Mutating an antibody Fv against an SRPBCC domain protein

The target is an SRPBCC domain-containing protein from Microbacteriaceae: MRLTFSASRTLPASAERVWQLLTEPEQFAVWFGTDQVAVPLDELEMDVRPGGKMRATMRLPGGGEIRWRGVYVEVRAPEFLSMGLSDQPDDDLGVPIEFSLDTVVGGTRLTIVQDRGGFSDEQVERTIAGYGSFLETMDRMLASG

The starting Fv, numbered sequentially along each chain: VH: QVQLVQSGAEVKKPGSSVKVSCKASGGTSSILIASWVRQAPGQGLEWMGWINTVIDKTNYAQKFQGRVIITADESSNTAYMELNSLKSEDTAVYYCAKALVIAGFRPKSPALPAFDIWGQGTMVTVSS VL: DIVLTQTPLSLPVSLGDQASISCRSSQSLLDDDGNNDLHWYLQKPGQSPKLLIYKASNRFSGVPDRFSGSGSGTDFTLKISRVEAEDLGVYFCSQFSFSKPMTFGAGTKLELK

Computed backbone of the complex, before any changes:
Amino acid sequence: MRLTFSASRTLPASAERVWQLLTEPEQFAVWFGTDQVAVPLDELEMDVRPGGKMRATMRLPGGGEIRWRGVYVEVRAPEFLSMGLSDQPDDDLGVPIEFSLDTVVGGTRLTIVQDRGGFSDEQVERTIAGYGSFLETMDRMLASG
Amino acid sequence: QVQLVQSGAEVKKPGSSVKVSCKASGGTSSILIASWVRQAPGQGLEWMGWINTVIDKTNYAQKFQGRVIITADESSNTAYMELNSLKSEDTAVYYCAKALVIAGFRPKSPALPAFDIWGQGTMVTVSS
Amino acid sequence: DIVLTQTPLSLPVSLGDQASISCRSSQSLLDDDGNNDLHWYLQKPGQSPKLLIYKASNRFSGVPDRFSGSGSGTDFTLKISRVEAEDLGVYFCSQFSFSKPMTFGAGTKLELK
């Protein structure tokens, strides 16, 4: 049995609108960068279909970069998306990260589930904090319209 | 550009409490992880505690356990620090600071700036 | 708690001098990902601290390249290759990770002779 961890937030929008945040490059770049790092659109590729590739660059304060690559595994609009994703150029993409969209009172609950994969408690906490930053940014994007 | 703006200076009597606010403005970034640090006149920096609103966790320096309460209000993008049972040695400038949070789906550790944005400070004077 | 010991506590300089400040940790600051959780701040008179260097050696946005950080484990150094008037103030090392209480060194006052 694989151990997993998750983060979730109820977002004030329909599942279809939240799906657009996850799958449209101009929307994705905003929450993936939050307001902390730049995610240039000319380096962002999102072929959102089973087997499609993803690439993104985060430009950090002080000039460093994080380069992401991924492969979409399951794409079931507007309810479920899974993808392998890594910021390491040589790593196996591993167990896909899962995004579930559930209609609830108040909007859509977005849940992100990830395989623990040998992470320490500290690494899990850091990853959950990062997902929280993404979810909060999505919430602000949706609240503004 | 995100700024942290703190509430104004306060003069307090021994035995009372103070609650300092810290509001993020000038950007879209929420205060997800906030730290409170104080500096007595002519002294160094002393960490009081932090709050992580994503996992609803607070962590207080042992020196302040039982006297400090750190909270946050996500709707107003404001963190608060309340210090109870004030004494003259609590006279200090109180700073809030926020951390940069970068998600790592599989962190082999992006280098993360630690507490890159600080408020302007709030002077709290405790005198009889 | 992790104790950070800075030396010297006062560092008088002339403009144009090279300056070096040491920070020693009571425990290793190397985290599970191989990063050193040691950071450097500058506090100018009447101002809040400003981040200079994070994770031992990374310059924060807008920090001039005359600042450099080095070290690993328990011993860390901040260097200023040529001191300018705007560099005067108090330098603090700090340790922070998501799992540990944050602590600070006592500070090093960089001041004119």
């Amino acid at each position: 049995m694989r151990l997993t961890f998750s983060a979730s937030r109820t977002l004030p929008a329909s599942a279809e609108r939240v799906w657009q945040l996850l799958t449209e490059p101009e929307q994705f770049a905003v929450w993936f960068g939050t307001d902390q790092v730049a995610v240039p659109l000319d380096e962002l590729e999102m072929d959102v279909r089973p087997g499609g590739k993803m690439r993104a660059t985060m430009r950090l304060p002080g000039g460093g970069e994080i380069r992401w690559r991924g492969v979409y595994v399951e794409v079931r609009a507007p309810e479920f998306l899974s993808m392998g994703l890594s910021d390491q150029p040589d790593d196996d993409l591993g167990v896909p990260i899962e995004f579930s969209l559930d209609t609830v009172v108040g909007g859509t609950r977005l849940t992100i589930v990830q395989d623990r994969g040998g992470f320490s408690d500290e690494q899990v906490e850091r990853t959950i904090a990062g997902y929280g930053s993404f979810l909060e940014t999505m919430d602000r994007m949706l609240a503004s319209g | 550009q995100v700024q942290l703006v703190q509430s104004g200076a306060e003069v307090k009597k021994p035995g009372s409490s103070v609650k300092v606010s810290c509001k993020a403005s000038g950007g879209t970034s929420s205060i997800l992880i906030a730290s409170w640090v104080r500096q007595a006149p002519g002294q160094g920096l002393e960490w009081m505690g932090w709050i992580n609103t994503v996992i609803d966790k607070t962590n207080y320096a042992q020196k302040f356990q039982g006297r400090v309460i750190i909270t946050a209000d996500e709707s107003s993008n404001t963190a608060y620090m309340e210090l109870n049972s004030l004494k003259s040695e609590d006279t200090a400038v109180y700073y809030c600071a926020k951390a940069l949070v970068i998600a790592g789906f599989r962190p082999k550790s992006p280098a993360l700036p630690a507490f890159d944005i600080w408020g302007q400070g709030t002077m709290v004077t405790v005198s009889s | 708690d992790i104790v950070l010991t800075q030396t010297p506590l006062s560092l008088p300089v002339s403009l144009g001098d090279q300056a070096s400040i040491s920070c020693r940790s009571s425990q290793s600051l190397l985290d599970d990902d191989g990063n050193n959780d040691l950071h450097w701040y500058l506090q100018k008179p009447g101002q809040s601290p400003k981040l200079l260097i994070y994770k031992a050696s990374n310059r924060f946005s807008g920090v001039p390249d005359r600042f450099s950080g080095s070290g690993s484990g328990t011993d860390f150094t901040l260097k200023i290759s040529r001191v300018e008037a705007e560099d005067l103030g108090v330098y603090f090392c700090s340790q922070f990770s998501f799992s540990k209480p944050m602590t600070f060194g006592a500070g090093t006052k960089l001041e004119l002779k």

All structures and binding outcomes here are a model's predictions, not measurements.

1. The first variant has leucine in place of heavy-chain Ala103, which touches target Gly130 and Phe134, and methionine in place of Phe105, which sits among target Phe32, Trp68, Leu85, Ile97, Tyr131 and Phe134. Predicted binding is essentially unchanged, so the starting design stays. Leucine keeps Phe134, while methionine loses both target phenylalanines but retains the rest. This pocket seems to tolerate a flexible hydrophobic chain.

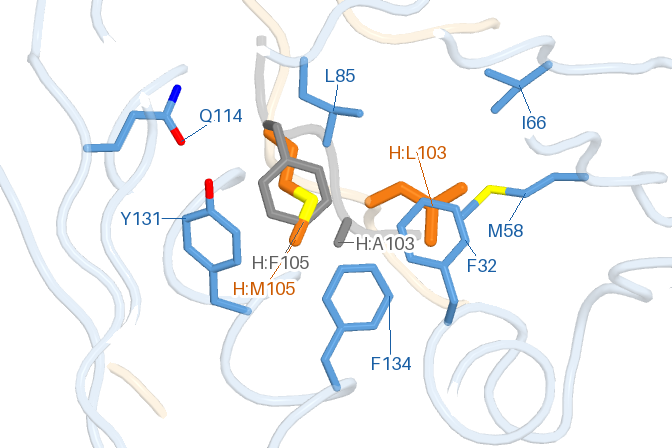
Heavy-chain methionine 105 and leucine 103 near target Phe32, Tyr131 and Phe134, with old side chains gray, new ones orange and target residues blue. In every panel, a dashed line is a polar contact in that particular model; some don't hold up in repeat predictions, and the text doesn't count them.

2. The heavy chain takes tyrosine in place of Asn52, which grazes target Ala129; tryptophan in place of Lys57, which pairs with target Glu125; and valine in place of Ile102, which contacts target Val37 and Met58. This is predicted to impair binding. The model finds no reliable arrangement, so losing the salt bridge is only one possible cause.

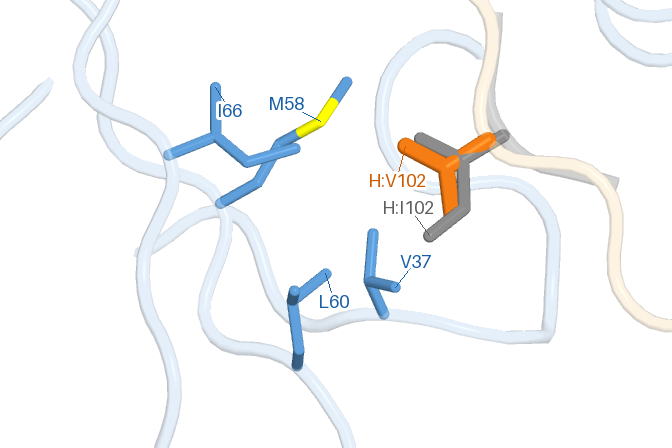
Valine in place of heavy-chain Ile102, with target Val37, Met58, Leu60 and Ile66.

3. Histidine goes in place of heavy-chain Leu100, which lies against target Gln36 and Pro61, and glutamate in place of light-chain Asp31, which skims target Arg126. The model sees little difference, and neither is kept. Histidine hydrogen-bonds to Gln36 but leaves Pro61, and glutamate approaches the similarly charged target Glu122, so gains and losses may cancel.

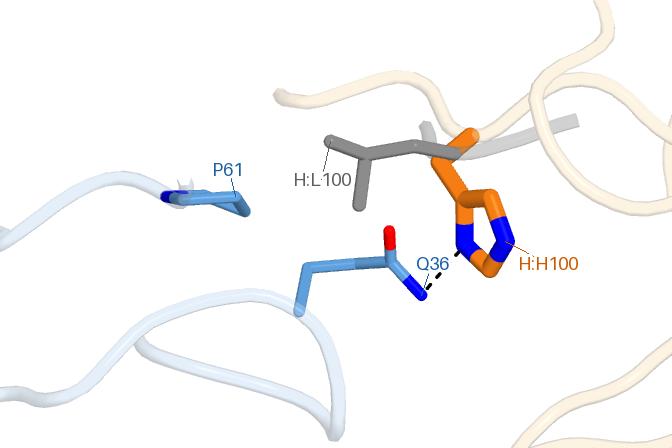
Histidine in place of heavy-chain Leu100, with target Gln36 and Pro61.

4. This variant has heavy-chain asparagine in place of Ser30, tryptophan in place of Asn52, valine in place of Ala103 and tyrosine in place of Phe105. Ser30 hydrogen-bonds to target Glu136 and Arg140, Asn52 is near target Ala129, Ala103 meets target Gly130 and Phe134, and Phe105 fills the pocket. Predicted binding holds level, so the starting design remains. Tyrosine preserves the pocket contacts and tryptophan covers target Glu125, Arg126 and Ala129, but asparagine loses Glu136 and valine trades Phe134 for Arg126.

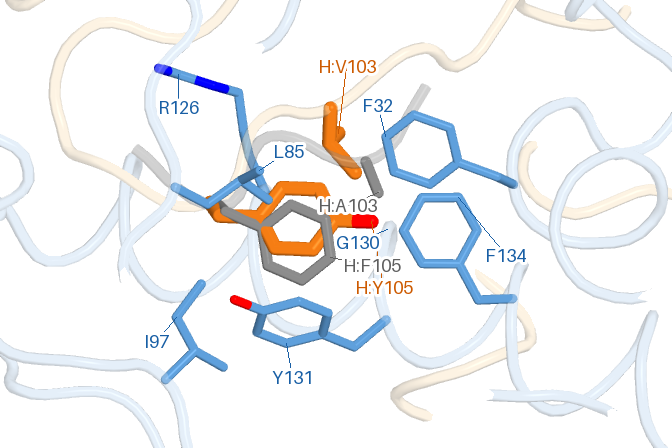
Heavy-chain tyrosine 105 and valine 103, with target Phe32, Arg126, Tyr131 and Phe134.

5. The sole mutation is aspartate in place of heavy-chain Pro113, a CDR-H3 residue with no stable target contact. It is predicted to improve binding and becomes the best design so far. Aspartate forms a salt bridge with target Arg126, and heavy-chain Lys108 gains one with target Asp91. The mutation earns the credit, though both the new charge and release of proline's backbone constraint could contribute.

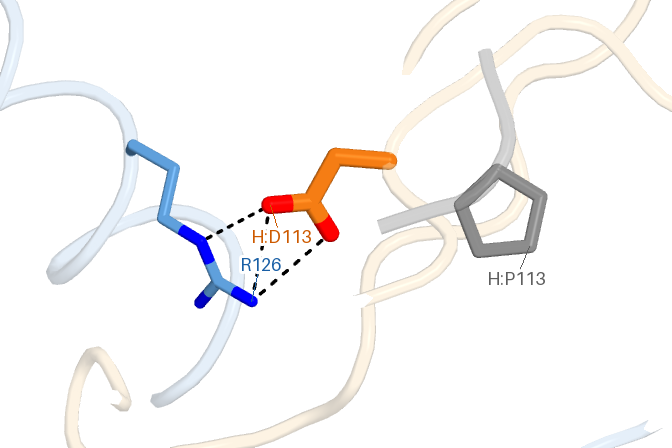
Aspartate in place of heavy-chain Pro113 beside target Arg126, with the old binder overlaid on the new pose.

6. Next come glutamate in place of heavy-chain Ser30, which hydrogen-bonds to target Glu136, and leucine in place of light-chain Asp32, which brushes target Ser120 and Gln123. By the model, this variant is less likely to bind than the best design so far. Glutamate pairs with target Arg9 but also sits beside Glu136, where repulsion may outweigh the gain. Leucine adds no firm contact.

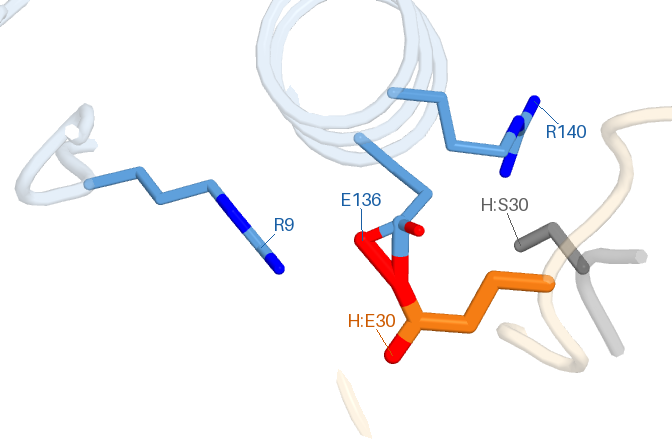
Glutamate in place of heavy-chain Ser30, with target Arg9, Glu136 and Arg140.

7. The heavy chain receives glutamate in place of Thr28, asparagine in place of Ser30, proline in place of Leu32 and glutamine in place of Gly104. The old residues respectively bond to target Asp35, bond to Glu136, touch Ser133 and skim the helix around Thr127. The set is predicted to improve binding and is carried forward. Glutamine hydrogen-bonds to target Arg126 and, through its backbone, to Gln114 and Thr127, plausibly anchoring CDR-H3. Asparagine bonds to target Ser133, proline meets Ala129, and glutamate bonds to Asp35's backbone despite their like charges. Individual contributions are unresolved.

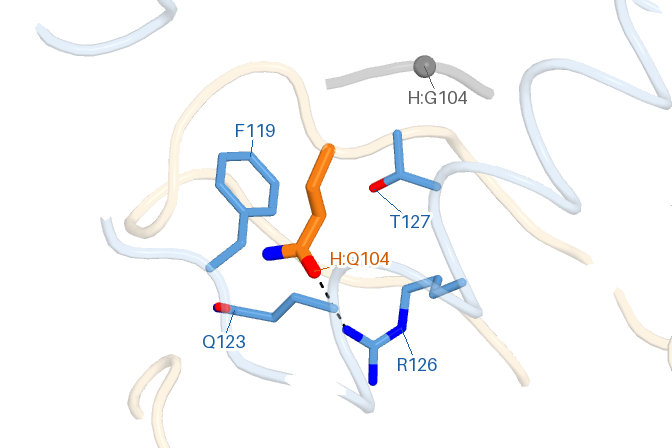
Glutamine in place of heavy-chain Gly104, with target Phe119, Gln123, Arg126 and Thr127 and the old binder overlaid on the new pose.

8. Here the heavy chain has glutamine in place of Ser29, which grazes target Arg140, and serine in place of the pocket-filling Phe105. The pair is predicted to impair binding severely. Glutamine remains marginal, while serine leaves the hydrophobic cluster and hydrogen-bonds to target Asp87. Emptying the pocket is the likely cost, since the larger methionine and tyrosine were tolerated.

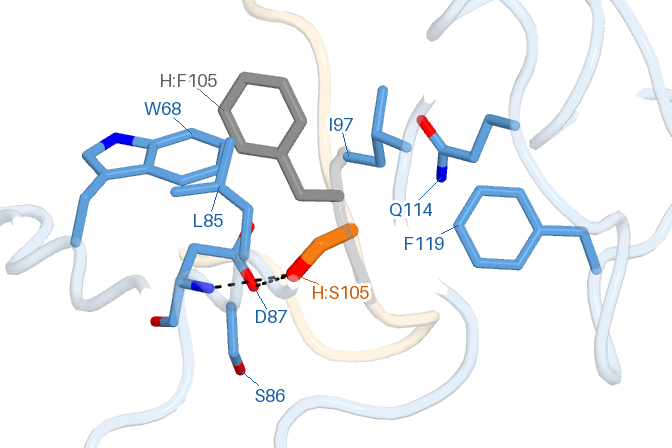
Serine in place of heavy-chain Phe105, with target Trp68, Leu85, Asp87 and Ile97.

9. The heavy chain gets asparagine in place of Glu28, glutamate in place of Pro32 and leucine in place of Ala111, which touch target Asp35, Ala129 and Arg126 respectively. Leucine also goes in place of light-chain Ser61, against target Pro61. The prediction hardly moves, and none is kept. Both leucines simply retain the old partners. Asparagine relieves the like-charge pairing with Asp35 but loses its bond, and glutamate creates another such pairing with target Glu136.

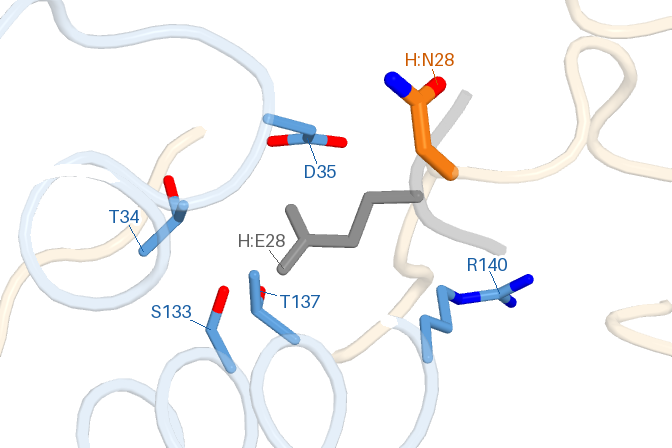
Asparagine in place of heavy-chain Glu28, with target Asp35, Ser133 and Arg140.

10. Leucine goes in place of heavy-chain Ile102, serine in place of heavy-chain Pro110 and serine in place of light-chain Arg59. Ile102 rests on target Met58, Pro110 on target Ile66, and Arg59 skims target Pro61 and Gly62. The model rates this variant less likely to bind. Leucine makes only glancing contacts, serine 110 exchanges Ile66 for bonds to target Asp87, and serine 59 has no steady partner. Looser hydrophobic packing may be responsible.

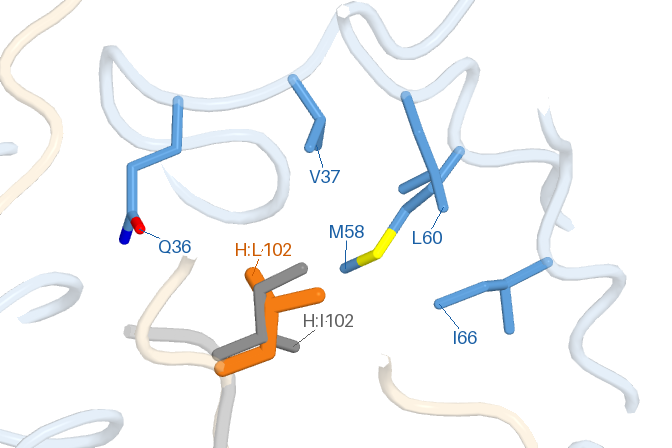
Leucine in place of heavy-chain Ile102, with target Val37, Met58, Leu60 and Ile66.

11. The heavy chain now takes leucine in place of Ile31, which brushes target Glu136; arginine in place of Asn52, which bonds to the backbone of target Glu125; and phenylalanine in place of Leu100, against target Gln36 and Pro61. The variant is more likely to bind, by the model, and becomes the best design so far. Arginine forms a salt bridge with Glu125, the most plausible gain, though it is not tested alone. Phenylalanine keeps Gln36, and leucine has no stable contact.

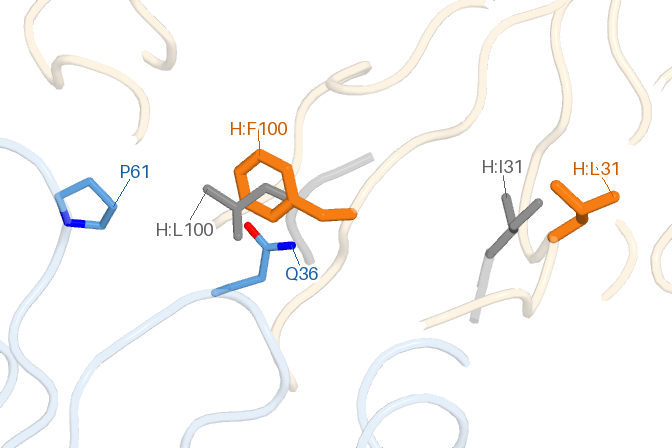
Heavy-chain phenylalanine 100 and leucine 31, with target Gln36 and Pro61.

12. The light chain has serine in place of Asp32, now without a steady partner, and threonine in place of Ser99, which hydrogen-bonds to target Glu122. These are predicted to improve binding, and both are kept. Serine bonds to target Gln123, while threonine touches target Asp121 and bonds to Glu122 through both side chain and backbone. Neutral hydroxyls probably suit this acidic end of the helix.

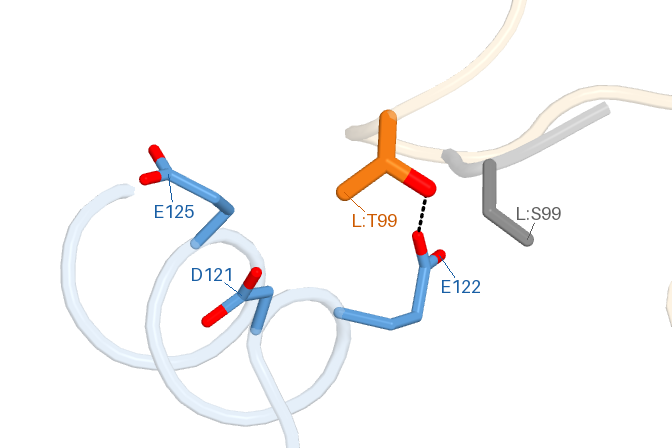
Threonine in place of light-chain Ser99, with target Asp121, Glu122 and Glu125.

13. The heavy chain receives threonine in place of Val54, on target Gly132; histidine in place of Arg106, paired with target Asp91 and Asp92; and aspartate in place of Ala111, on target Arg126. Isoleucine goes in place of light-chain Tyr54, which bonds to the backbone of target Pro61. Predicted binding falls sharply. Threonine gains a bond to target Ala129 and aspartate a salt bridge to Arg126, but histidine replaces the arginine's salt bridges with a hydrogen bond to Asp91, and isoleucine loses Pro61. Those losses probably dominate.

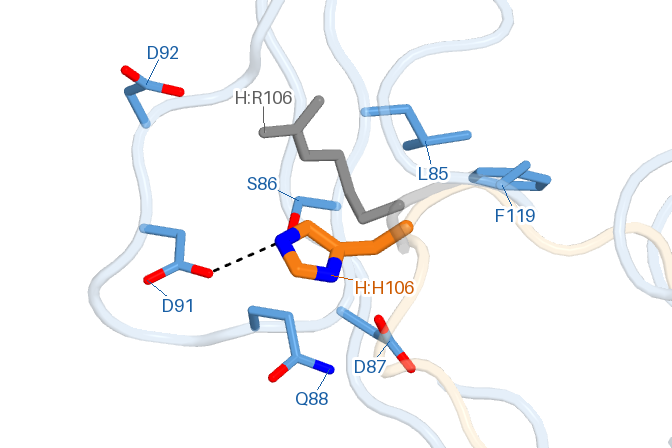
Histidine in place of heavy-chain Arg106, with target Gln88, Asp91 and Asp92.

14. Aspartate goes in place of heavy-chain Leu31, whose backbone now hydrogen-bonds to target Glu136. This mutation alone is predicted to impair binding greatly. The bond disappears, aspartate lies near target Asp35, and neighboring heavy-chain Pro32 and Ile33 lose contacts. Repulsion probably displaces CDR-H1, so even a residue that binds through its backbone can be sensitive to charge.

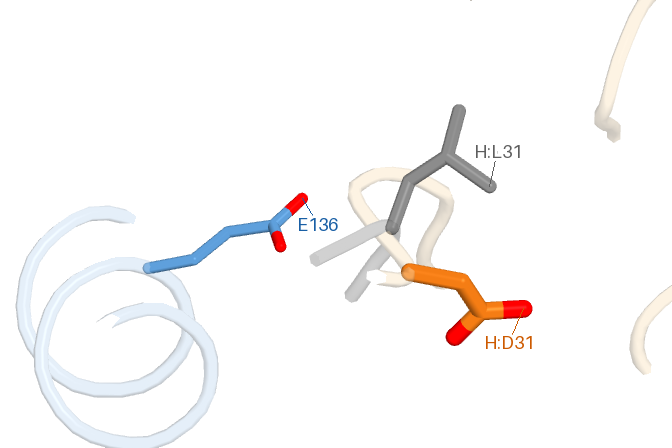
Aspartate in place of heavy-chain Leu31, with target Glu136.

15. This heavy-chain variant has serine in place of Asn30, which bonds to target Ser133 and Thr137; glycine in place of Gln104, which contacts target Gln114, Phe119, Gln123, Arg126 and Thr127; and glycine in place of Ala111, on Arg126. It is far less likely to bind, by the model. All the replacements make only faint contact. The result supports keeping Asn30 and Gln104 without separating their roles, and the glycines may also loosen CDR-H3.

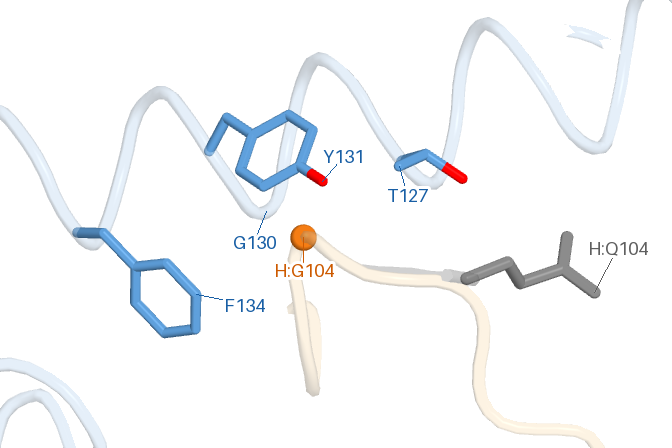
Glycine in place of heavy-chain Gln104, with target Thr127, Gly130, Tyr131 and Phe134 and the old binder overlaid on the new pose.

16. The heavy chain takes threonine in place of Glu28, now touching target Val30 and Met141; glycine in place of Asn30, bonded to target Ser133 and Thr137; and asparagine in place of Arg106, paired with target Asp91 and Asp92. Together they are predicted to impair binding. Threonine bonds to target Asp35 and asparagine to target Ser86, which apparently cannot repay the lost salt bridges and helix hydrogen bonds.

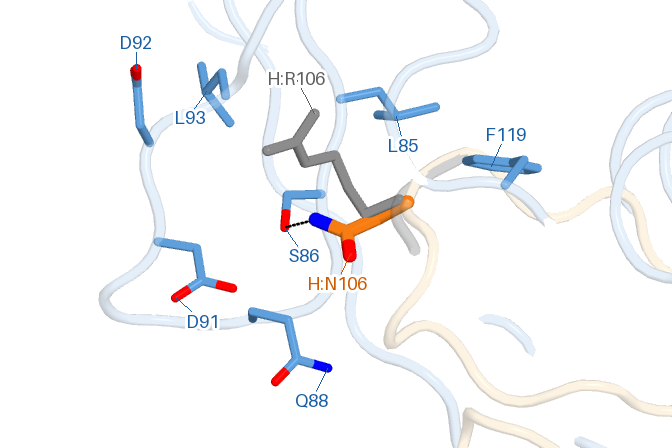
Asparagine in place of heavy-chain Arg106, with target Ser86, Asp91, Asp92 and Leu93.

17. Glutamine goes in place of heavy-chain Asn30, on target Ser133 and Thr137; tryptophan in place of heavy-chain Phe105, in the pocket; and asparagine in place of light-chain Ser97, which grazes target Glu122. The model predicts a large loss of binding and settles on no dependable structure. Tryptophan may overfill the pocket, but there are no contacts to confirm this.

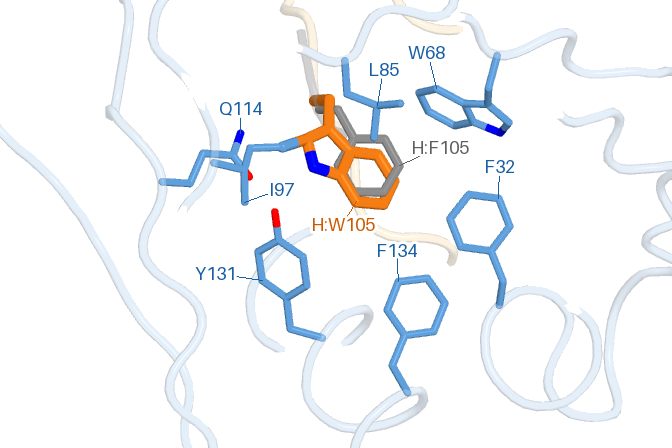
Tryptophan in place of heavy-chain Phe105, with target Phe32, Trp68, Tyr131 and Phe134.

The best design overall is variant 12, which includes the mutations of variants 5, 7 and 11 and is predicted to bind far better than the start: VH: QVQLVQSGAEVKKPGSSVKVSCKASGGESNLPIASWVRQAPGQGLEWMGWIRTVIDKTNYAQKFQGRVIITADESSNTAYMELNSLKSEDTAVYYCAKAFVIAQFRPKSPALDAFDIWGQGTMVTVSS VL: DIVLTQTPLSLPVSLGDQASISCRSSQSLLDSDGNNDLHWYLQKPGQSPKLLIYKASNRFSGVPDRFSGSGSGTDFTLKISRVEAEDLGVYFCSQFSFTKPMTFGAGTKLELK

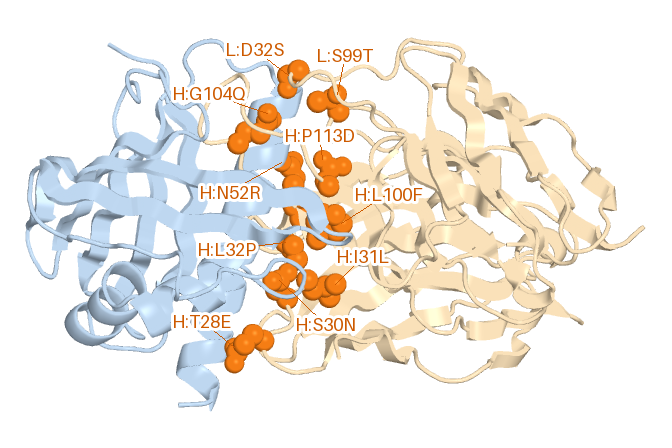
The final complex, with the target pale blue, the binder pale orange and side chains that differ from the start as orange spheres.

The predictions favor a CDR-H3 that fills the target's hydrophobic pocket with a phenylalanine-sized group at heavy-chain 105, supported by Ile102 and Pro110 against target Met58 and Ile66. Around it, they favor complementary charges: heavy-chain Asp113 for target Arg126, Arg52 for target Glu125, and Arg106 for target Asp91 and Asp92. Neutral hydrogen bonders suit the long target helix, namely heavy-chain Asn30 and Gln104 and light-chain Ser32 and Thr99. Light-chain Tyr54 covers target Pro61.

They argue against acidic residues at heavy-chain 30 or 31, near target Glu136 and Asp35, against serine or tryptophan at 105, and against shortening Gln104 or Arg106. Only the aspartates at heavy-chain 113 and 31 are tested alone, so the other preferences are inferences from combined mutations and modelled contacts.